# Designing a minibinder against a Veillonella DUF370 domain-containing protein

The target was a DUF370 domain-containing protein from Veillonella.

Target sequence: MYLDVGFGYKLAVNEIYALLPINILSVKNLALEKRKQGKMIRATKGRKGRSLLLLKNGMVCVSAYTTDEIVNNIHELNIVNRNGGKLDDE

Starting binder sequence: MEEVKVKLEDVEDEKVIEKLKEELERLFEEILEKVSEEDRAGIKRMRRTMRMIVKILREAEKENRKDLLQMLLGWREIIKQLLEEVENQ

A model of the two together, with the target as the first chain:
């Protein structure tokens, strides 16, 4: 199940450990640390980062979507996956 | 409240899911009492995101619930870490 995180970037949902709003000081500091370590995927295309996805492999992805937008995308994936094996029945 | 023991095979156990949600709600209430005003809005957004993921988890097919449950467990660990950081200030 692949999540759209903006600008054509996609992540497997099973690689996501946590979804964090970037407007928390500790989250901003985590993003800066990961950027310095070269462990950051930027899915922002120059736009302001609004959320951070902490990945199970220790990397982070910064998205221009808010956490609300990311969750809506997860919800849409869940609707499709609930119907995905049943598309033939619709 | 004692930490709820959660296994990934518990994805359809509504009692386990509800107890995990209650534990997360309590952890969010605790951290909201302790964080700075500047971080409060972000923490409230994180709580809303958790609530939405629980809702999606309950609607999801069994094979897709595991990923969402793991995300809730990840949040539990992150909130506990944030609590420790605030308490060590």
């Amino acid at each position: 199940m692949y999540l759209d995180v903006g600008f054509g970037y996609k992540l497997a949902v099973n690689e996501i450990y946590a979804l964090l709003p970037i407007n928390i000081l500790s989250v901003k500091n985590l993003a800066l640390e990961k950027r310095k370590q070269g462990k950051m995927i930027r899915a922002t295309k120059g736009r302001k980062g609004r959320s951070l996805l902490l990945l199970k492999n220790g990397m982070v992805c910064v998205s221009a979507y808010t956490t609300d937008e990311i969750v809506n995308n997860i919800h849409e994936l869940n609707i499709v996956n609930r119907n995905g094996g049943k598309l033939d029945d619709e | 409240m004692e930490e709820v023991k959660v296994k990934l095979e518990d994805v359809e156990d509504e009692k386990v899911i509800e107890k995990l949600k209650e534990e997360l709600e309590r952890l969010f209430e605790e951290i909201l009492e302790k964080v700075s005003e500047e971080d409060r809005a972000g923490i409230k957004r994180m709580r809303r995101t958790m609530r939405m993921i629980v809702k999606i988890l309950r609607e999801a097919e069994k094979e897709n619930r595991k990923d969402l449950l793991q995300m809730l467990l990840g949040w539990r660990e992150i909130i506990k870490q944030l609590l420790e950081e605030v308490e060590n200030q």

All structures and binding outcomes described here were predicted by computer, and none was measured in an experiment.

## The helix faces near target Tyr17 and Val71

The first mutant, E77Y, left computed binding about the same, and the starting design remained the parent sequence. Glu77, on the binder's third helix, only grazed target Tyr17, and the tyrosine did no more despite its potential for ring packing. Neighboring binder Ile78 lost its own contact with Tyr17.

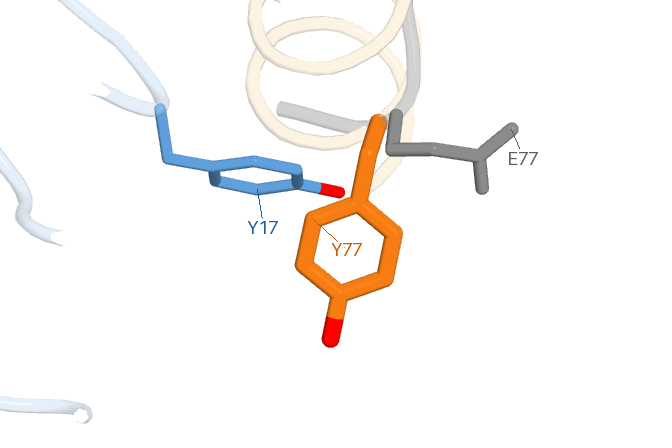
E77Y beside target Tyr17, with the old side chain in gray, the new one in orange and the target residue in blue. In every panel, a dashed line is a polar contact in that particular model; only those that persist from model to model count as bonds in the text.

With M71D, computed binding went down sharply, and the change was discarded. Met71, also on helix 3, had rested against target Ile16. The mutant could not be placed reliably on the target, so its contacts were unknown. A likely cause was the cost of stripping water from a short, charged side chain at a hydrophobic site.

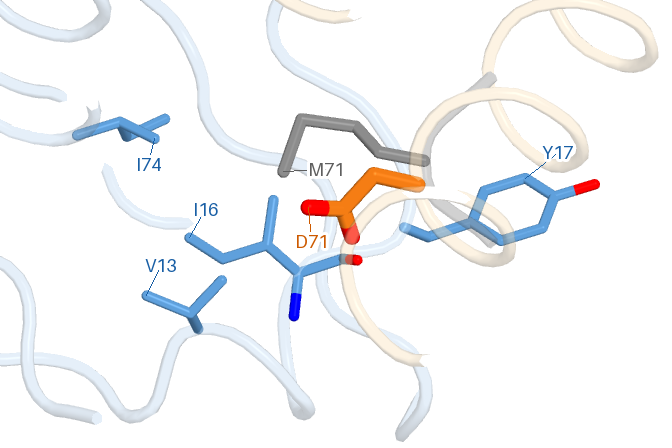
M71D laid onto the parent's pose, with target Val13, Ile16, Tyr17 and Ile74.

M52R was predicted to be helpful, and this mutant became the parent sequence. On helix 2, Met52 had packed against target Val71. Arginine kept that contact while adding a salt bridge to target Asp68 and hydrogen bonds to the Asp68 backbone and target Asn72. Its long hydrocarbon stem apparently stood in for methionine while its charged tip reached polar partners. That seemed to outweigh the packing lost between binder Thr49 and target Val71, and between binder Ile78 and target Tyr17.

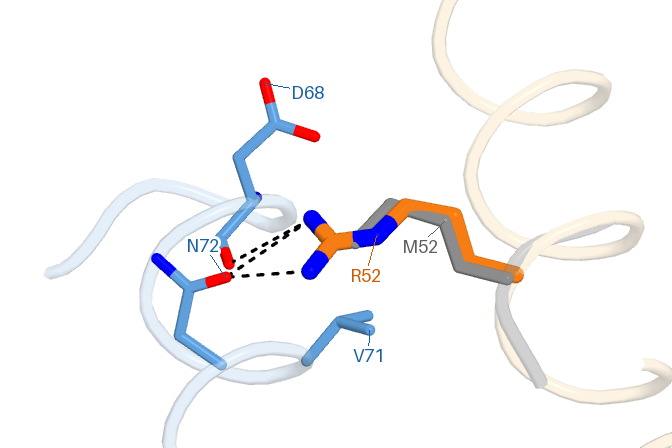
M52R with target Asp68, Val71 and Asn72.

## Along helix 2 and into the following loop

I56A sent computed binding far down and was not kept. Binder Ile56 had lain against Ile74, His75 and Asn78 on a target helix, whereas alanine only brushed the latter two. Binder Ile53 also lost target Ile74, though binder Thr49 gained target Thr67. A methyl group was probably too small to fill the space.

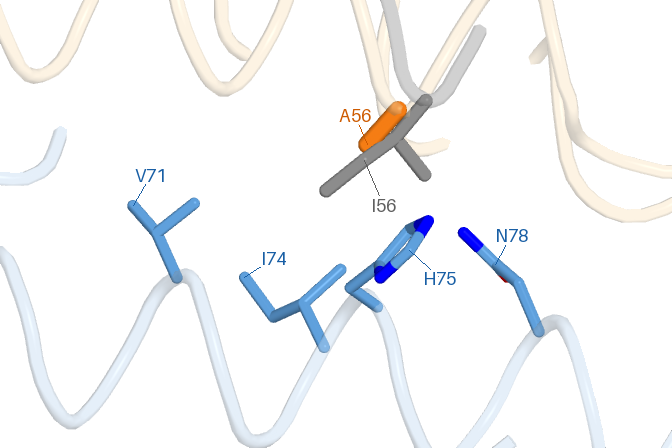
I56A with target Val71, Ile74, His75 and Asn78.

The double mutant I56E and Q70L was predicted to be harmful, so the parent sequence stood. Binder Glu56 hydrogen bonded to target His75 and Asn78 and still leaned on His75, but both it and binder Ile53 lost target Ile74. On helix 3, Leu70 gave up glutamine's hydrogen bond to target Lys56 and made only glancing contact. The new polar bonds evidently did not cover the losses, though either change could have been responsible.

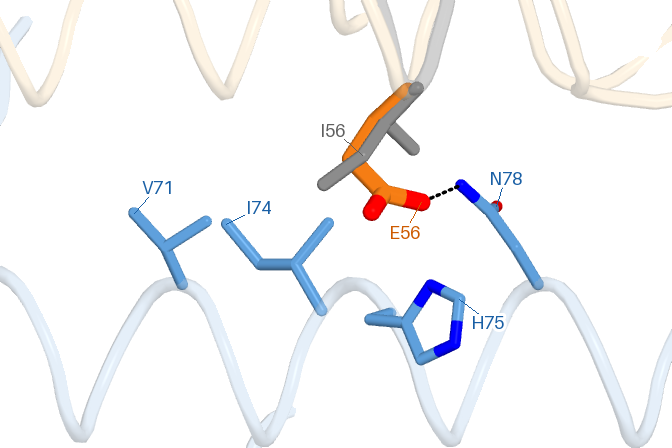
I56E with target Val71, Ile74, His75 and Asn78.

Combining G42L and I43E drove computed binding down steeply, and neither was retained. Binder Gly42 had sat just at the edge of target Pro21, Asn23 and Ile24, while binder Ile43 packed against Ile24. No trustworthy bound arrangement emerged for the mutant. Leucine may have crowded a close approach, or glutamate may have spoiled a hydrophobic contact.

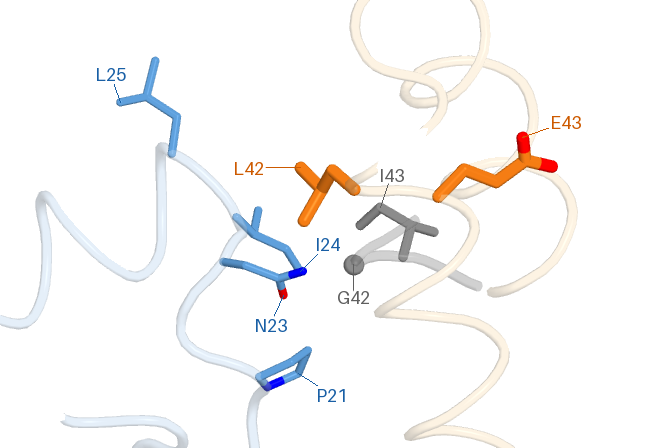
G42L and I43E laid onto the parent's pose, with target Pro21, Asn23, Ile24 and Leu25.

E59S was predicted to be harmless, but brought no gain and was left out. Near the end of helix 2, binder Glu59 had hydrogen bonded to target Arg82 through its backbone. Serine made no lasting contact, suggesting that this bond contributed little.

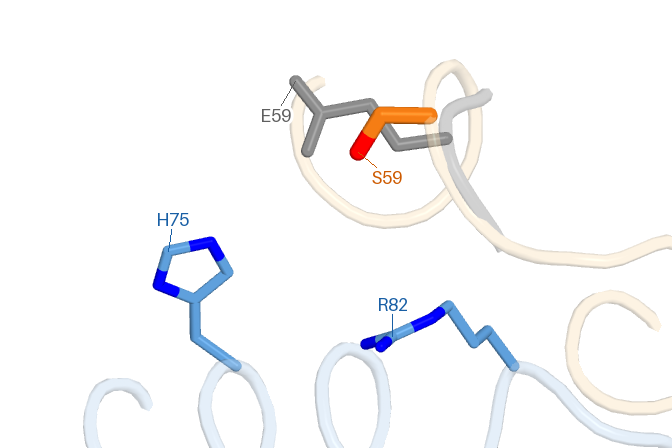
E59S with target His75 and Arg82.

When R45Q and E61L were made together, computed binding went up, and both entered the parent sequence. Binder Gln45 kept arginine's packing against target Pro21 and exchanged the salt bridge to target Asp68 for a hydrogen bond to target Thr67. In the binder's loop, Leu61 lay against target Arg82 as glutamate had, and binder Thr49 regained target Val71. With binder Arg48 and Arg52 already paired with Asp68, another arginine may have been redundant, and leucine could suit the hydrocarbon stem of Arg82. Neither change was tested alone.

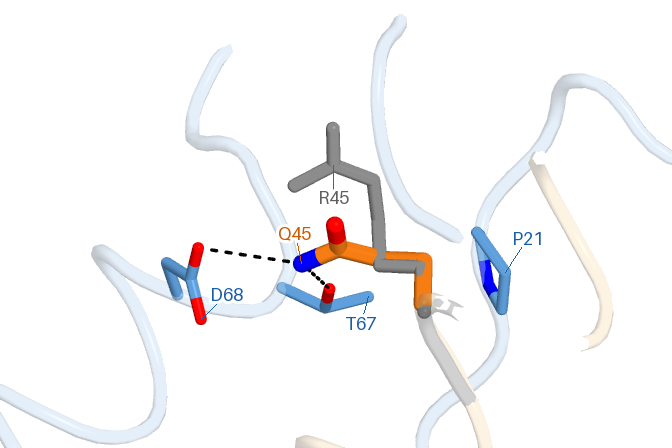
R45Q with target Pro21, Thr67 and Asp68.

I56Y was predicted to be very harmful and was dropped. Binder Ile56 had contacted target His75 and Asn78, while tyrosine settled against target Val71 and His75. Binder Ile53 again lost target Ile74, and new packing by binder Met46 and Met71 did not compensate. Together with the alanine and glutamate mutants, this suggested a site shaped for a medium-sized aliphatic side chain.

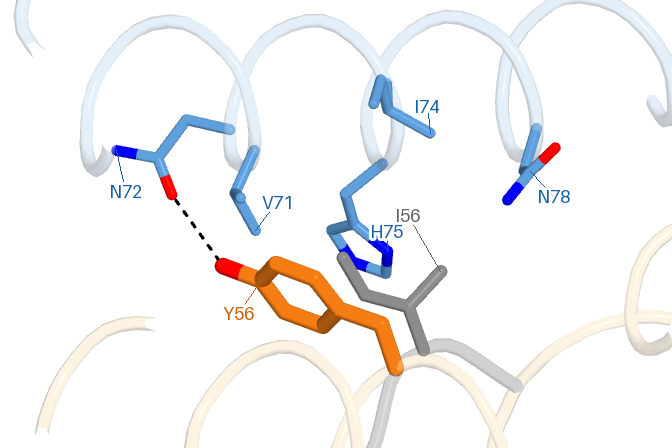
I56Y with target Val71, Asn72, Ile74, His75 and Asn78.

## Polar contacts around target Asp68 and Asn14

For the mutant carrying R48Q and R52A, computed binding went down, so both binder arginines stayed. Each had formed a salt bridge with target Asp68. Gln48 had no stable partner, and Ala52 lost the hydrogen bonds to target Asp68 and Asn72 while scarcely reaching target Val71. This supported placing positive charge near Asp68, without showing how much Arg48 mattered alone.

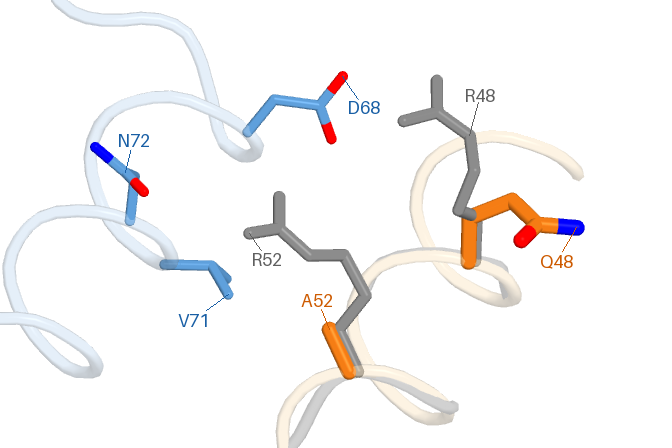
R52A and R48Q with target Asp68, Val71 and Asn72.

D67N made little difference to computed binding and was not adopted. Early in helix 3, binder Asn67 sat against target Val13 and Asn14 just as aspartate had, and binder Met71 picked up target Ile74. The two side chains are nearly the same shape, so the negative charge appeared unnecessary.

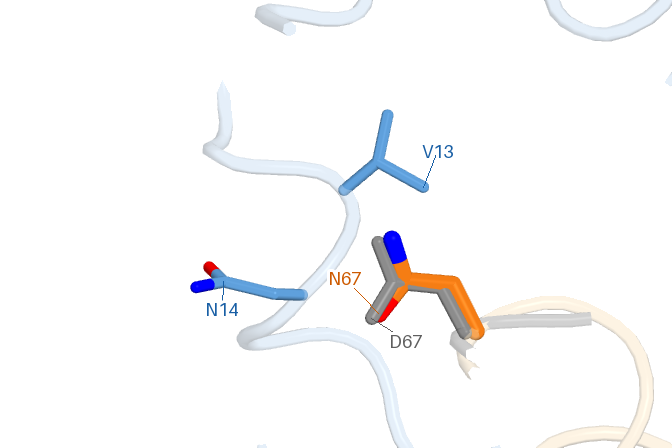
D67N with target Val13 and Asn14.

The T49P change was predicted to be harmful and was rejected. Binder Thr49 had hydrogen bonded to target Thr67 and touched target Val71, whereas proline only packed against Thr67. Binder Gln45 also moved its hydrogen bond from Thr67 to target Asn23. Proline lacks both a hydroxyl and a backbone NH, so strain within helix 2 was a plausible cause alongside the altered contacts.

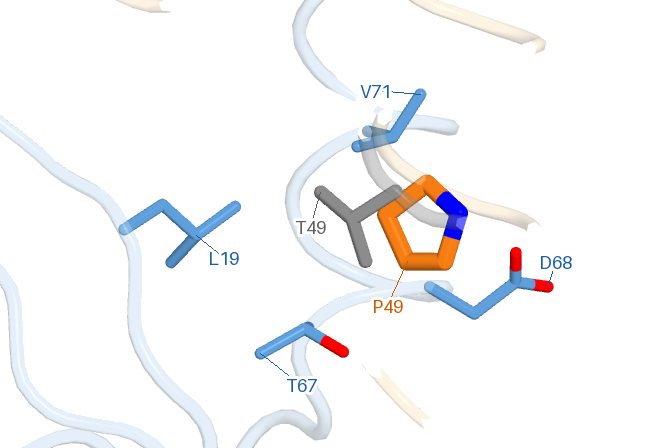
T49P with target Leu19, Thr67, Asp68 and Val71.

Pairing Q45M with D67E brought computed binding down, leaving the parent sequence in place. Binder Met45 still covered target Pro21 but lost the hydrogen bond to target Thr67. Binder Glu67 preserved the contacts with target Val13 and Asn14. The missing polar tip at position 45 was the more visible explanation, although a cost from the longer acid could not be excluded.

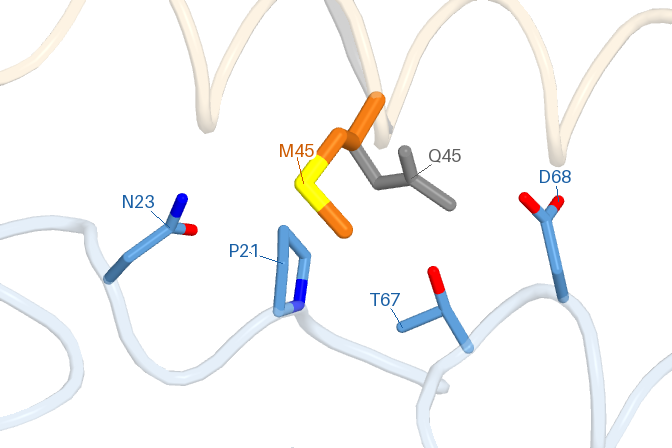
Q45M with target Pro21, Asn23, Thr67 and Asp68.

## The target strand at Leu19 and the surrounding rim

With W75Q, computed binding went up, and the mutant became the parent sequence. On helix 3, Trp75 had packed against target Leu19 and hydrogen bonded to its backbone. Glutamine did both and also contacted target Ala18. Elsewhere, binder Met46, Arg48 and Met71 gained packing against target Ile24, Asp68 and Ile74, respectively. Binder Thr49 and Ile53 lost target Val71, and Thr49 lost its bond to target Thr67. The slimmer amide may have satisfied the strand's backbone while letting the helices settle differently.

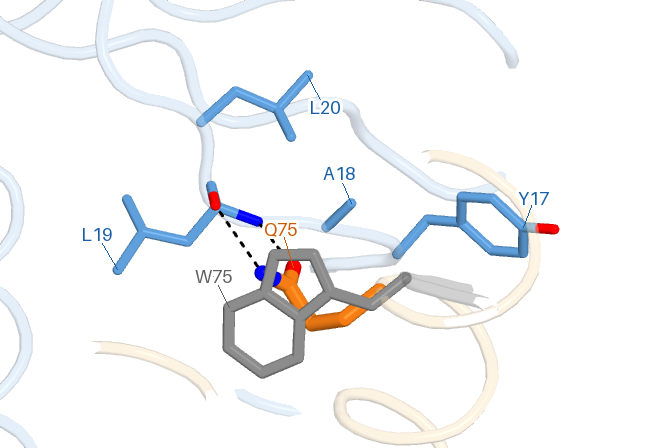
W75Q with target Tyr17, Ala18, Leu19 and Leu20.

D39Y plus E77L was predicted to be harmful, and both were set aside. On helix 2, Asp39 had touched target Ile24 and hydrogen bonded to the backbone of target Leu25, whereas tyrosine only rested on Leu25. Binder Leu77 now packed against target Tyr17, and binder Ile56 and Ile78 gained contacts too. Since position 77 had tolerated tyrosine earlier, the lost backbone bond was the likelier cause, though it was not isolated.

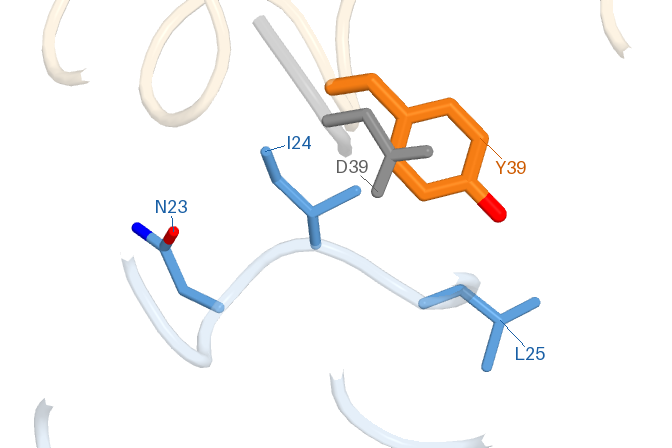
D39Y with target Asn23, Ile24 and Leu25.

After D67M, computed binding held about level, and the change was not carried forward. In this parent, binder Asp67 contacted only target Asn14. Methionine also reached target Met1 and Val13, and binder Leu61 gained target Asn81. The contacts did not explain why this extra packing brought no benefit.

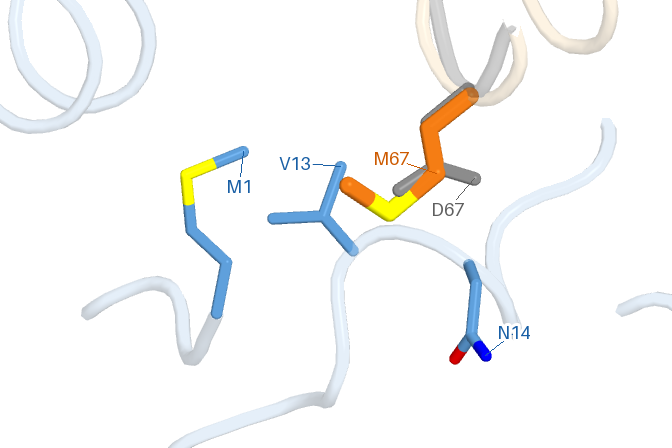
D67M with target Met1, Val13 and Asn14.

The mutant with R40K and L68F was predicted to be neutral and did not replace the parent sequence. Neither arginine nor lysine at binder position 40 held on to the target. Binder Leu68 had only skimmed target Ile74, while phenylalanine packed against target Met1, Ile74 and Asn78. However, binder Arg52 lost its salt bridge to target Asp68 and binder Arg48 lost its packing there, so gains and losses may have cancelled.

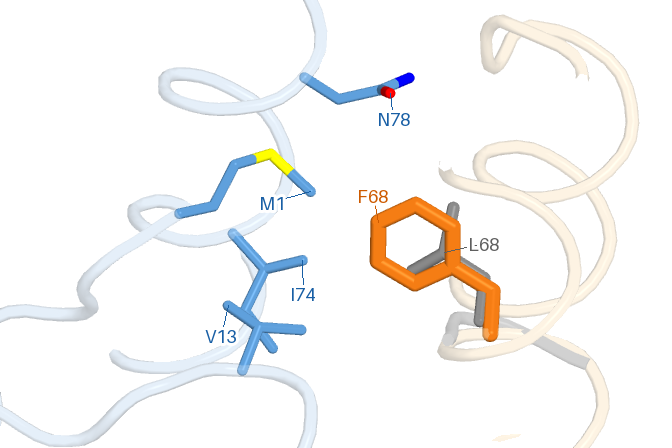
L68F with target Met1, Val13, Ile74 and Asn78.

Q70E left computed binding essentially unchanged, and glutamine stayed. The hydrogen bond from binder Gln70 to target Lys56 gave way to a salt bridge and packing with the same lysine. Charged groups pay more to shed water, which may be why the ion pair offered no advantage.

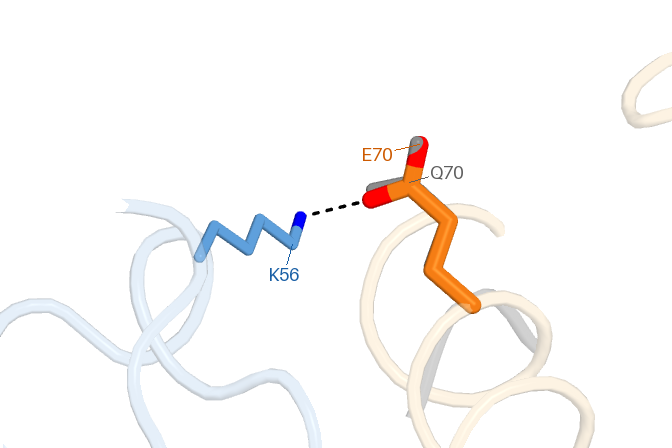
Q70E with target Lys56.

T49S was predicted to be harmless and was not taken up. Binder Thr49 by now rested against target Leu19, and serine made only faint contact with target Leu19, Thr67 and Val71. Threonine's methyl group therefore seemed dispensable, consistent with the earlier proline having disturbed the helix itself.

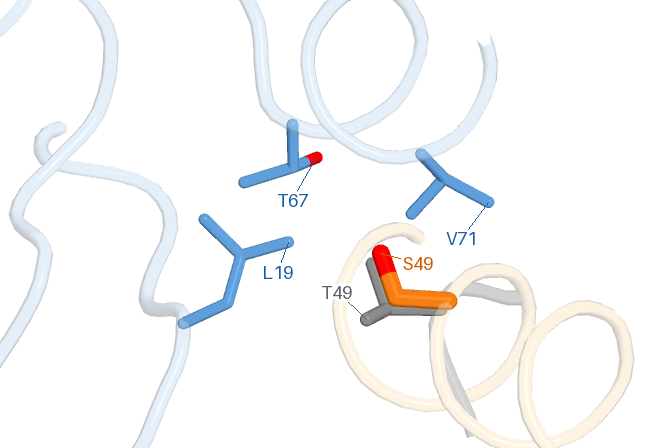
T49S with target Leu19, Thr67 and Val71.

## The whole interface

The best design carried R45Q, M52R, E61L and W75Q. Its computed binding was far above that of the starting design, and its interface was predicted with confidence.

Final binder sequence: MEEVKVKLEDVEDEKVIEKLKEELERLFEEILEKVSEEDRAGIKQMRRTMRRIVKILREALKENRKDLLQMLLGQREIIKQLLEEVENQ

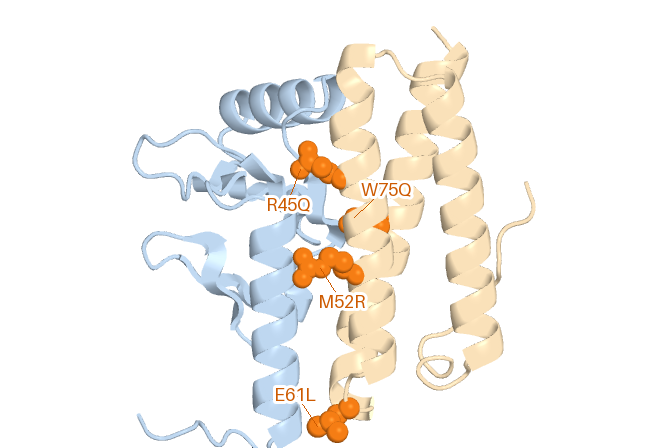
The final complex, with the target in pale blue, the binder in pale orange and the side chains that differ from the start as orange spheres.

The predictions favored a binder whose second and third helices carried well-fitted hydrophobic side chains. The clearest cases were binder Ile56 against target His75 and Asn78, and binder Met71 against target Ile16 and Ile74. Binder Ile43 and Met46 covered the target loop around Ile24, although neither was tested alone.

Around that packing, the predictions favored polar side chains with specific partners. These were arginine at binder position 52, spanning target Asp68, Val71 and Asn72, and glutamine at 75, bonded to the backbone of target Leu19. Paired changes gave less direct support to binder Asp39, Gln45, Arg48 and Leu61. Binder positions 59, 67, 70 and 77 each tolerated a substitution, and extra contacts at 67 or 70 gave no computed gain.

The changes to avoid, by these predictions, were shrinking binder Ile56 or making it aromatic, putting an acid at 71, and placing proline within helix 2. Double mutants also argued against combining bulk at 42 with charge at 43, and against stripping away the arginines facing target Asp68.